Mutating an antibody Fv against acetone carboxylase from Agrococcus casei

Target sequence, possibly one domain of the enzyme: MTMLGFGSTPTYPQCSKTACREEAKWVVNWRNPKIHDADRIKQWAACDDHRDELYDFVAARDFPVSITPFGIEVSEI

Starting heavy (HC) and light (LC) variable domains: VH: QVQLKESGPGLVAPSQSLSITCTVSGFSITLAIVNWVRQPPEKGLEWLGMIGSSSRTTYNSALKSRLSITKDNSKSQVFLKMNSLQTDDTARYYCAMYVLGIRKTYWGQGTLVTVSA VL: NIMMTQSPSSLAVSAGEKVTMSCKSSQSLYNKDLEVDILAWYQQKPGQSPKLLIYWADVRDSGVPDRFTGSGSGTDFTLTINSVQTEDLAVYYCHQYLDEPTFGGGTKLEIK

Folding the sequences together gives this model.
């Protein structure tokens, strides 16, 4: 936020955690093998503070999951 | 094959602390989610908490102030500590491990902890 | 916390009969992002640790006989055993792990 830019909204990828507005540095890649083929990979963006929480959430609920730095293309997990 | 074994004190006096070790063989706990669950005699199951692959923990909100879960990946051990025990903490304590790579859950046989004056 | 209510608390049937048991949650276990109901069924035989039977409401864990069927969605779930075997004597627990994990009170199955 600048002195002249109180209304400025930064354009950056945002963390997927509910109500979080921090910049995402990571991607939690996961897939739902119950209903989707292995090449349908879902991605949740994550800041440093929420990366492990989002990962554990998906992993603990039986989904295949991985973490990559933001901007990396993922074709399998 | 993957095996979990809980080792605990058996008998604990009220107000004392409980320490239980879950020893895992046959698989690395580095890529695992480990849960702690207890079961009072002839009663149902109660989740206590978990430790994830990154060592992040979450706890049963009603018990959180008394619980600590840690692990040592090199020893394949997960530790449960519970403070300020009372008689209603008497239960069989289980560790259960979800193995991410094979997506399967393994349970130990549990260890009985009796809290008695 | 999400409360889990199981019924009946116990039942007895003859071997070969069909059994159904109910599990109800205090709020929906369906997550729109995950696109499944985060509900599991456990079997606990006398003197043994719990064993996972069903996850995501209706997916059998590996090695579980196909006589065990999970069904339901949202807040209402059912475990069905199509032809009960004598080795099915156990307490059956439903378990939600969408939020802070909780278990139902269990349904005790006895064989006449």
């Amino acid at each position: 936020m600048t002195m002249l830019g109180f209304g400025s909204t930064p354009t950056y990828p945002q963390c997927s955690k509910t109500a979080c507005r921090e910049e995402a540095k990571w991607v939690v890649n996961w897939r739902n093998p119950k209903i989707h083929d292995a090449d349908r990979i879902k991605q949740w963006a994550a800041c440093d503070d929420h990366r492990d929480e989002l990962y554990d959430f998906v992993a603990a609920r039986d989904f295949p999951v991985s973490i990559t730095p933001f901007g990396i293309e993922v074709s399998e997990i | 094959q993957v095996q979990l074994k809980e080792s605990g004190p058996g008998l604990v006096a009220p107000s004392q602390s409980l320490s239980i070790t879950c020893t895992v063989s046959g698989f690395s706990i580095t890529l695992a989610i480990v849960n702690w669950v207890r079961q009072p005699p002839e009663k149902g199951l109660e989740w206590l908490g978990m430790i994830g692959s990154s060592s992040r923990t979450t706890y049963n909100s009603a018990l959180k102030s008394r619980l600590s879960i840690t692990k040592d990946n090199s020893k394949s051990q997960v530790f449960l500590k519970m403070n300020s025990l009372q008689t209603d903490d008497t239960a069989r304590y289980y560790c259960a491990m979800y193995v991410l790579g094979i997506r399967k859950t393994y349970w130990g046989q549990g260890t009985l902890v009796t809290v008695s004056a | 916390n999400i409360m889990m209510t199981q019924s009946p608390s116990s039942l007895a049937v003859s071997a070969g009969e069909k059994v159904t048991m109910s599990c109800k949650s205090s709020q929906s276990l369906y997550n729109k992002d995950l696109e499944v109901d985060i509900l599991a069924w456990y079997q606990q035989k006398p003197g043994q640790s719990p064993k996972l039977l069903i996850y995501w409401a209706d997916v059998r864990d590996s090695g579980v006989p196909d006589r065990f069927t999970g069904s339901g969605s949202g807040t209402d779930f059912t475990l069905t055993i199509n032809s009960v075997q004598t080795e099915d004597l156990a307490v059956y627990y439903c378990h939600q792990y969408l939020d802070e994990p909780t278990f139902g009170g269990g349904t005790k199955l006895e064989i006449k």

The site on the target comprised a helical stretch from Arg51 to Arg61, the following loop from Asp62 to Pro64, a second loop from Asn32 to His36, and nearby strand residues including Trp30 and Lys42. The HC lay mainly along the helix and the LC over the loops. All structures and binding changes were computed, and none was measured. Residues are numbered sequentially along each chain, not by an antibody convention. Each mutant was made from, and compared with, the incumbent, the best design up to that point.

Mutant 1. LC W56V was predicted to weaken binding greatly. LC Trp56, in CDR-L2, had bridged both target loops, lying against Pro33, Lys34, Asp62 and Phe63 and hydrogen bonding with Lys34 and the backbone of Arg61. With valine, the complex could not be modelled reliably. This small side chain probably could not span the surface covered by the indole ring.

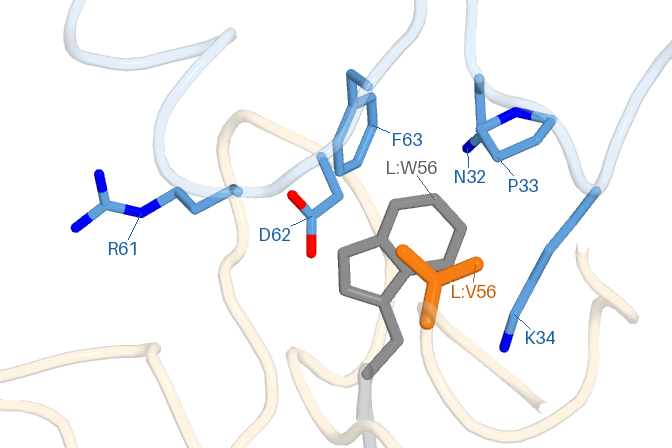
LC W56V beside target residues Asn32 to Lys34 and Arg61 to Phe63, with the old side chain gray, the new one orange and the target's residues blue. Dashes in these pictures mark polar contacts in a single prediction; the text follows the consensus of the predictions, so the two can differ.

Mutant 2. HC Y98F with LC L34G was predicted to be very harmful, and no dependable structure emerged. Phenylalanine lacks the hydroxyl with which HC Tyr98, in CDR-H3, presumably bonded to the backbone of target Asp62. Glycine removed the CDR-L1 side chain that had nestled among target Trp30, Phe57 and Phe63. Either loss could have been responsible.

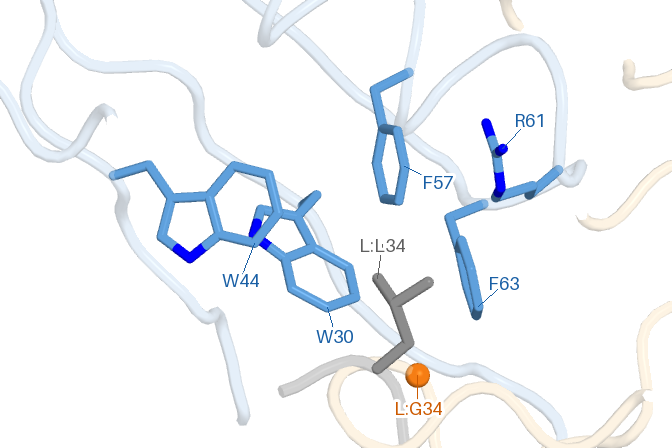
LC L34G beside target Trp30, Trp44, Phe57, Arg61 and Phe63.

Mutant 3. LC V36T was predicted to strengthen binding greatly and became the incumbent. In CDR-L1, valine had rested against target Lys34 and Phe63. Threonine kept the Phe63 contact and formed a hydrogen bond to target Asn32. Nearby, LC Ile38 gained contact with target Phe63, while LC Tyr55 lost contact with target Asp62. Threonine has nearly the shape of valine but carries a hydroxyl, which seemed to suit this boundary between an aromatic patch and a polar loop.

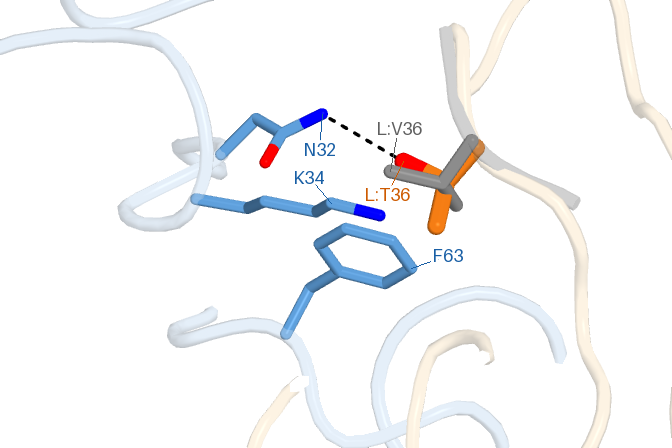
LC V36T beside target Asn32, Lys34 and Phe63.

Mutant 4. The pair HC R56L and LC Y97R was predicted to weaken binding. In CDR-H2, leucine still lay against target Asp52 and Glu53 but could not keep arginine's salt bridge to Asp56. In CDR-L3, the new arginine retained a backbone hydrogen bond to target Arg61 and added a bond to the backbone of Ala60. However, it lost tyrosine's close fit against Arg61 and Asp62 and its hydrogen bond to Asp62. The two mutations' effects could not be separated.

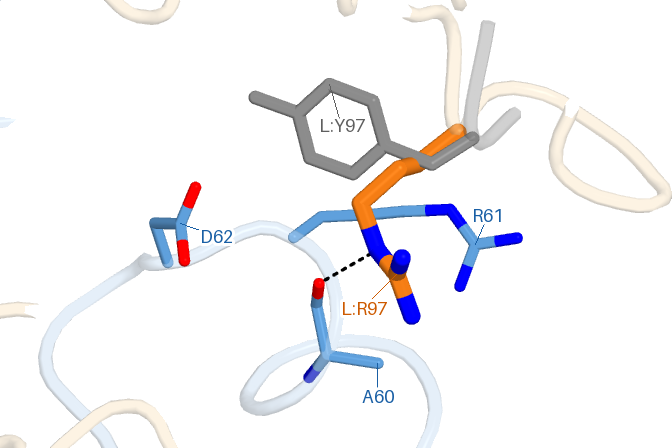
LC Y97R beside target Ala60, Arg61 and Asp62.

Mutant 5. Combining LC W56I with LC D99V was predicted to be harmful. Isoleucine stayed against target Pro33, Lys34 and Phe63 but lost tryptophan's hydrogen bonds and its contact with Asp62. LC Thr36 switched its bond from target Asn32 to Lys34, and LC Tyr97 lost its bond to target Asp62. LC residue 99 only grazed target Arg61 in either form, so the missing tryptophan was the likelier cause, though this was not isolated.

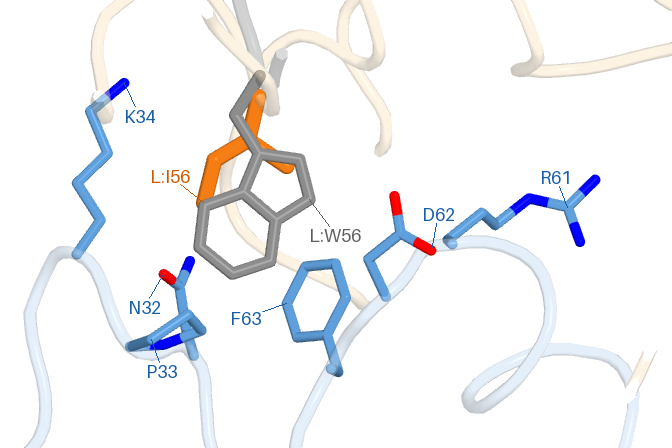
LC W56I beside target residues Asn32 to Lys34 and Arg61 to Phe63.

Mutant 6. For LC W56K, the prediction was much weaker binding. No reliable arrangement of the complex was found. Lysine is long but offers no flat ring to lay across target Pro33 and Phe63, and its charge may have been unwelcome near target Lys34 and Arg61.

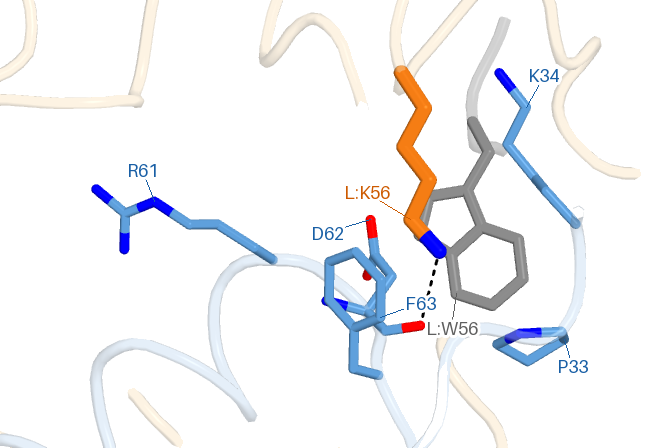
LC W56K beside target Pro33, Lys34, Arg61, Asp62 and Phe63.

Mutant 7. LC W56E was predicted to be very harmful, again leaving the binding geometry uncertain. Glutamate might in principle have paired with target Lys34. Since neither charge nor either aliphatic residue had replaced tryptophan, the position appeared to need its broad ring and hydrogen-bond donor.

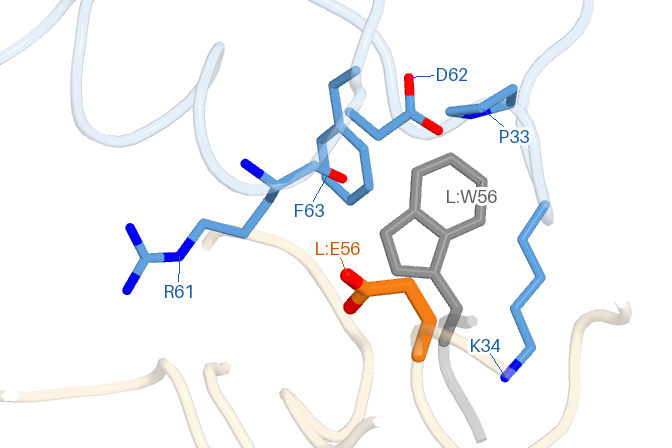
LC W56E beside target Pro33, Lys34, Arg61, Asp62 and Phe63.

Mutant 8. LC Y97D was predicted to weaken binding severely and yielded no trustworthy structure. Aspartate was probably too short to cover target Arg61 and Asp62 as tyrosine had, and it would have brought a negative charge near Asp62. Like mutant 4, this suggested that the aromatic ring and its hydroxyl mattered.

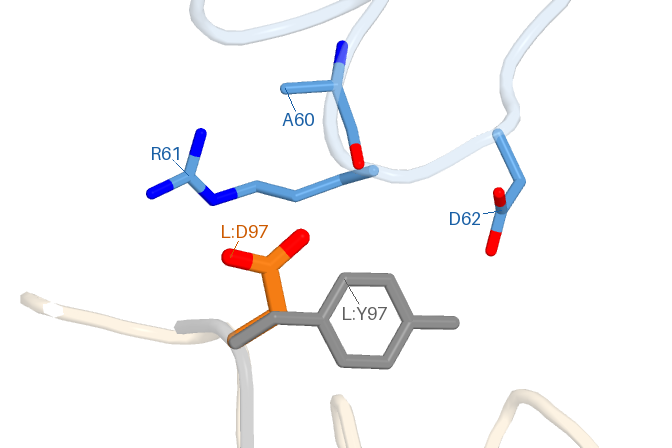
LC Y97D, overlaid on the incumbent's pose, beside target Ala60, Arg61 and Asp62.

Mutant 9. Together, HC G52D and LC D58T were predicted to do great harm. HC Gly52, in CDR-H2, had only skirted target Asp56, whereas the new aspartate pressed a like charge against it. In CDR-L2, threonine gave up the salt bridge from LC Asp58 to target Lys34 and scarcely reached that residue. Both changes looked electrostatically unfavorable, but their shares were unknown.

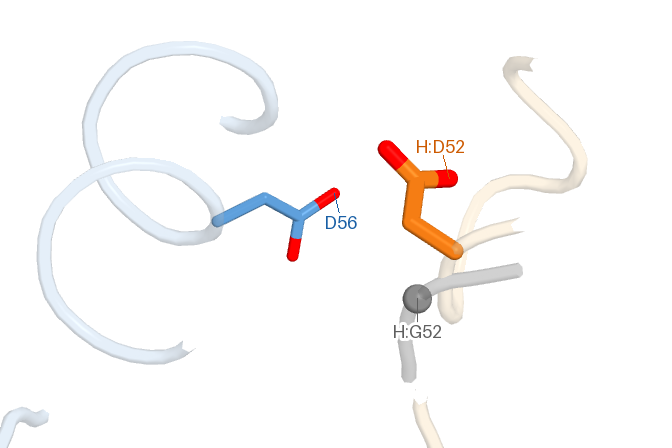
HC G52D beside target Asp56.

Mutant 10. Binding was predicted to weaken sharply with HC R56Y. Arginine had lain along target Asp52 and Glu53 and formed a salt bridge with Asp56, while tyrosine merely brushed Asp56. A hydrogen bond gained between HC Arg103 and the backbone of target Asp62 did not compensate. Taken with the leucine of mutant 4, this implied that the acidic helix face preferred a long, positive side chain.

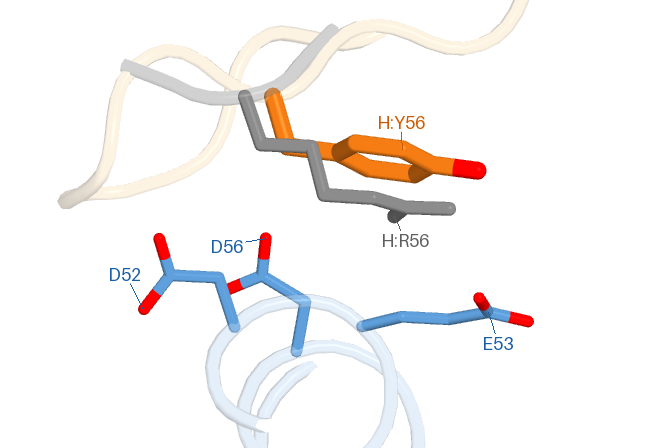
HC R56Y beside target Asp52, Glu53 and Asp56.

Mutant 11. HC L100V was predicted to be helpful and was carried forward in the new incumbent. Leucine, in CDR-H3, had sat against target Ala59, whereas valine only lightly touched Tyr55, Ala59 and Val65. HC Arg103 gained a hydrogen bond to the backbone of target Asp62. The smaller residue may have let the loop settle better, but the contacts did not clearly explain the gain.

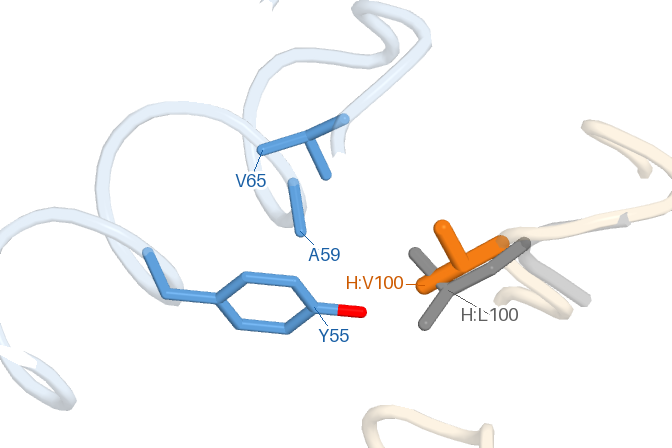
HC L100V beside target Tyr55, Ala59 and Val65.

Mutant 12. LC L98Y with LC P101R, both in CDR-L3, was predicted to strengthen binding, and the pair joined the incumbent. LC Tyr98 kept the backbone hydrogen bond that leucine had made to target Arg61. LC Arg101 bonded to the backbone of target Ala60, where proline had made no steady contact. Along the target helix, HC Leu31 gained contact with Tyr55, HC Ser53 gained contact with Asp52, and HC Met50 shifted from Asp56 to Ala60, while HC Arg103 lost its bond to Asp62. Arginine is well suited to an exposed carbonyl at a helix end, but neither mutation was tested alone.

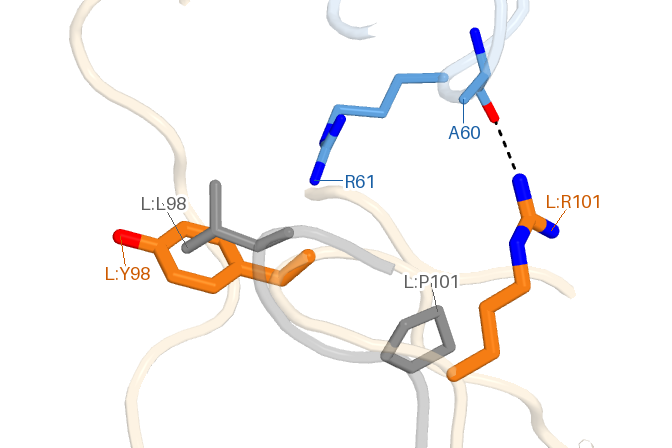
LC L98Y and LC P101R beside target Ala60 and Arg61.

Mutant 13. HC A32G was predicted to be harmless but no better, so the incumbent stayed. Neither residue at this CDR-H1 position made lasting contact with the target, which probably explained why the methyl group was dispensable.

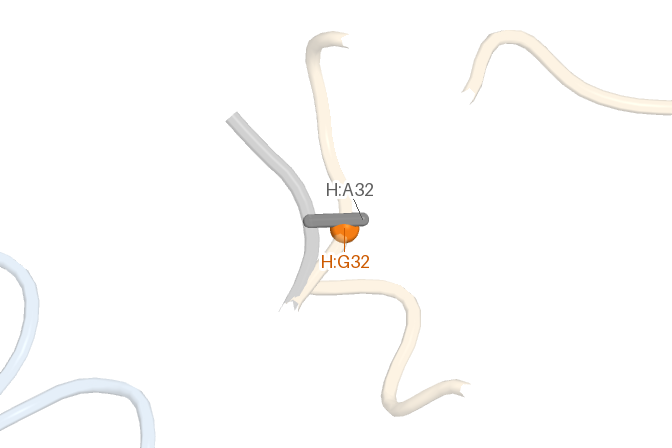
HC A32G, with no target residue near enough to draw.

Mutant 14. HC G101S left predicted binding about the same and was not kept. Neither glycine nor serine at this CDR-H3 position steadily touched the target. HC Arg103 regained its bond to target Asp62, while HC Leu31, Ile33 and Ser53 each lost contact with part of the helix, with little net effect.

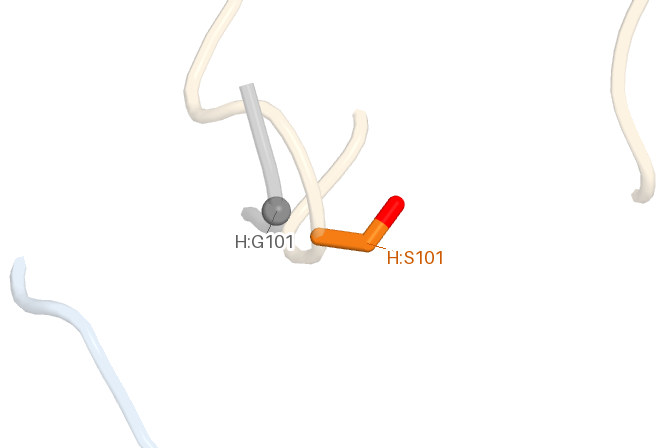
HC G101S, with no target residue near enough to draw.

Mutant 15. HC T105Q was predicted to be neutral, and the incumbent was retained. This CDR-H3 residue had no stable target contact before or after, and HC Ser53 parted from target Asp52 at no evident cost.

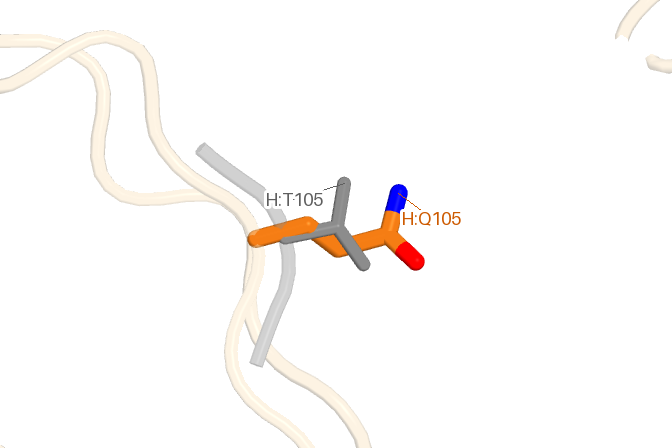
HC T105Q, with no target residue near enough to draw.

The best design overall was mutant 12, carrying HC L100V and LC V36T, L98Y and P101R. It was predicted to bind far more strongly than the starting Fv, and its interface was modelled with confidence.

Final sequences: VH: QVQLKESGPGLVAPSQSLSITCTVSGFSITLAIVNWVRQPPEKGLEWLGMIGSSSRTTYNSALKSRLSITKDNSKSQVFLKMNSLQTDDTARYYCAMYVVGIRKTYWGQGTLVTVSA VL: NIMMTQSPSSLAVSAGEKVTMSCKSSQSLYNKDLETDILAWYQQKPGQSPKLLIYWADVRDSGVPDRFTGSGSGTDFTLTINSVQTEDLAVYYCHQYYDERTFGGGTKLEIK

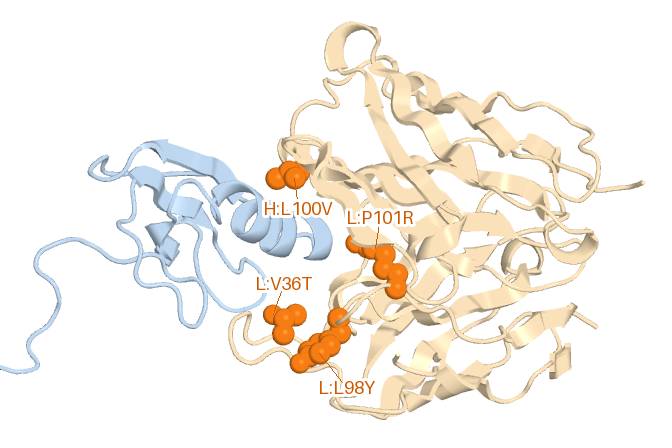
The final complex, with the target pale blue, the binder pale orange and the side chains that differ from the start as orange spheres.

Against this target, the predictions favored tryptophan at LC 56 to bridge the loops, tyrosine at LC 97 against target Arg61 and Asp62, and threonine at LC 36 between target Asn32 and Phe63. They also favored arginine at HC 56 facing the acidic helix, where its final salt bridge was with target Glu53. Valine was preferred to leucine at HC 100, and LC Tyr98 and Arg101 helped as a pair.

On less direct evidence, the predictions supported keeping hydrophobic LC Leu34 in the target's aromatic patch, the hydroxyl of HC Tyr98 near target Asp62, and acidic LC Asp58 opposite target Lys34. They disfavored replacing LC Trp56 or Tyr97 with smaller or charged residues, removing the charge at HC 56, and placing acids beside target Asp56 or Asp62.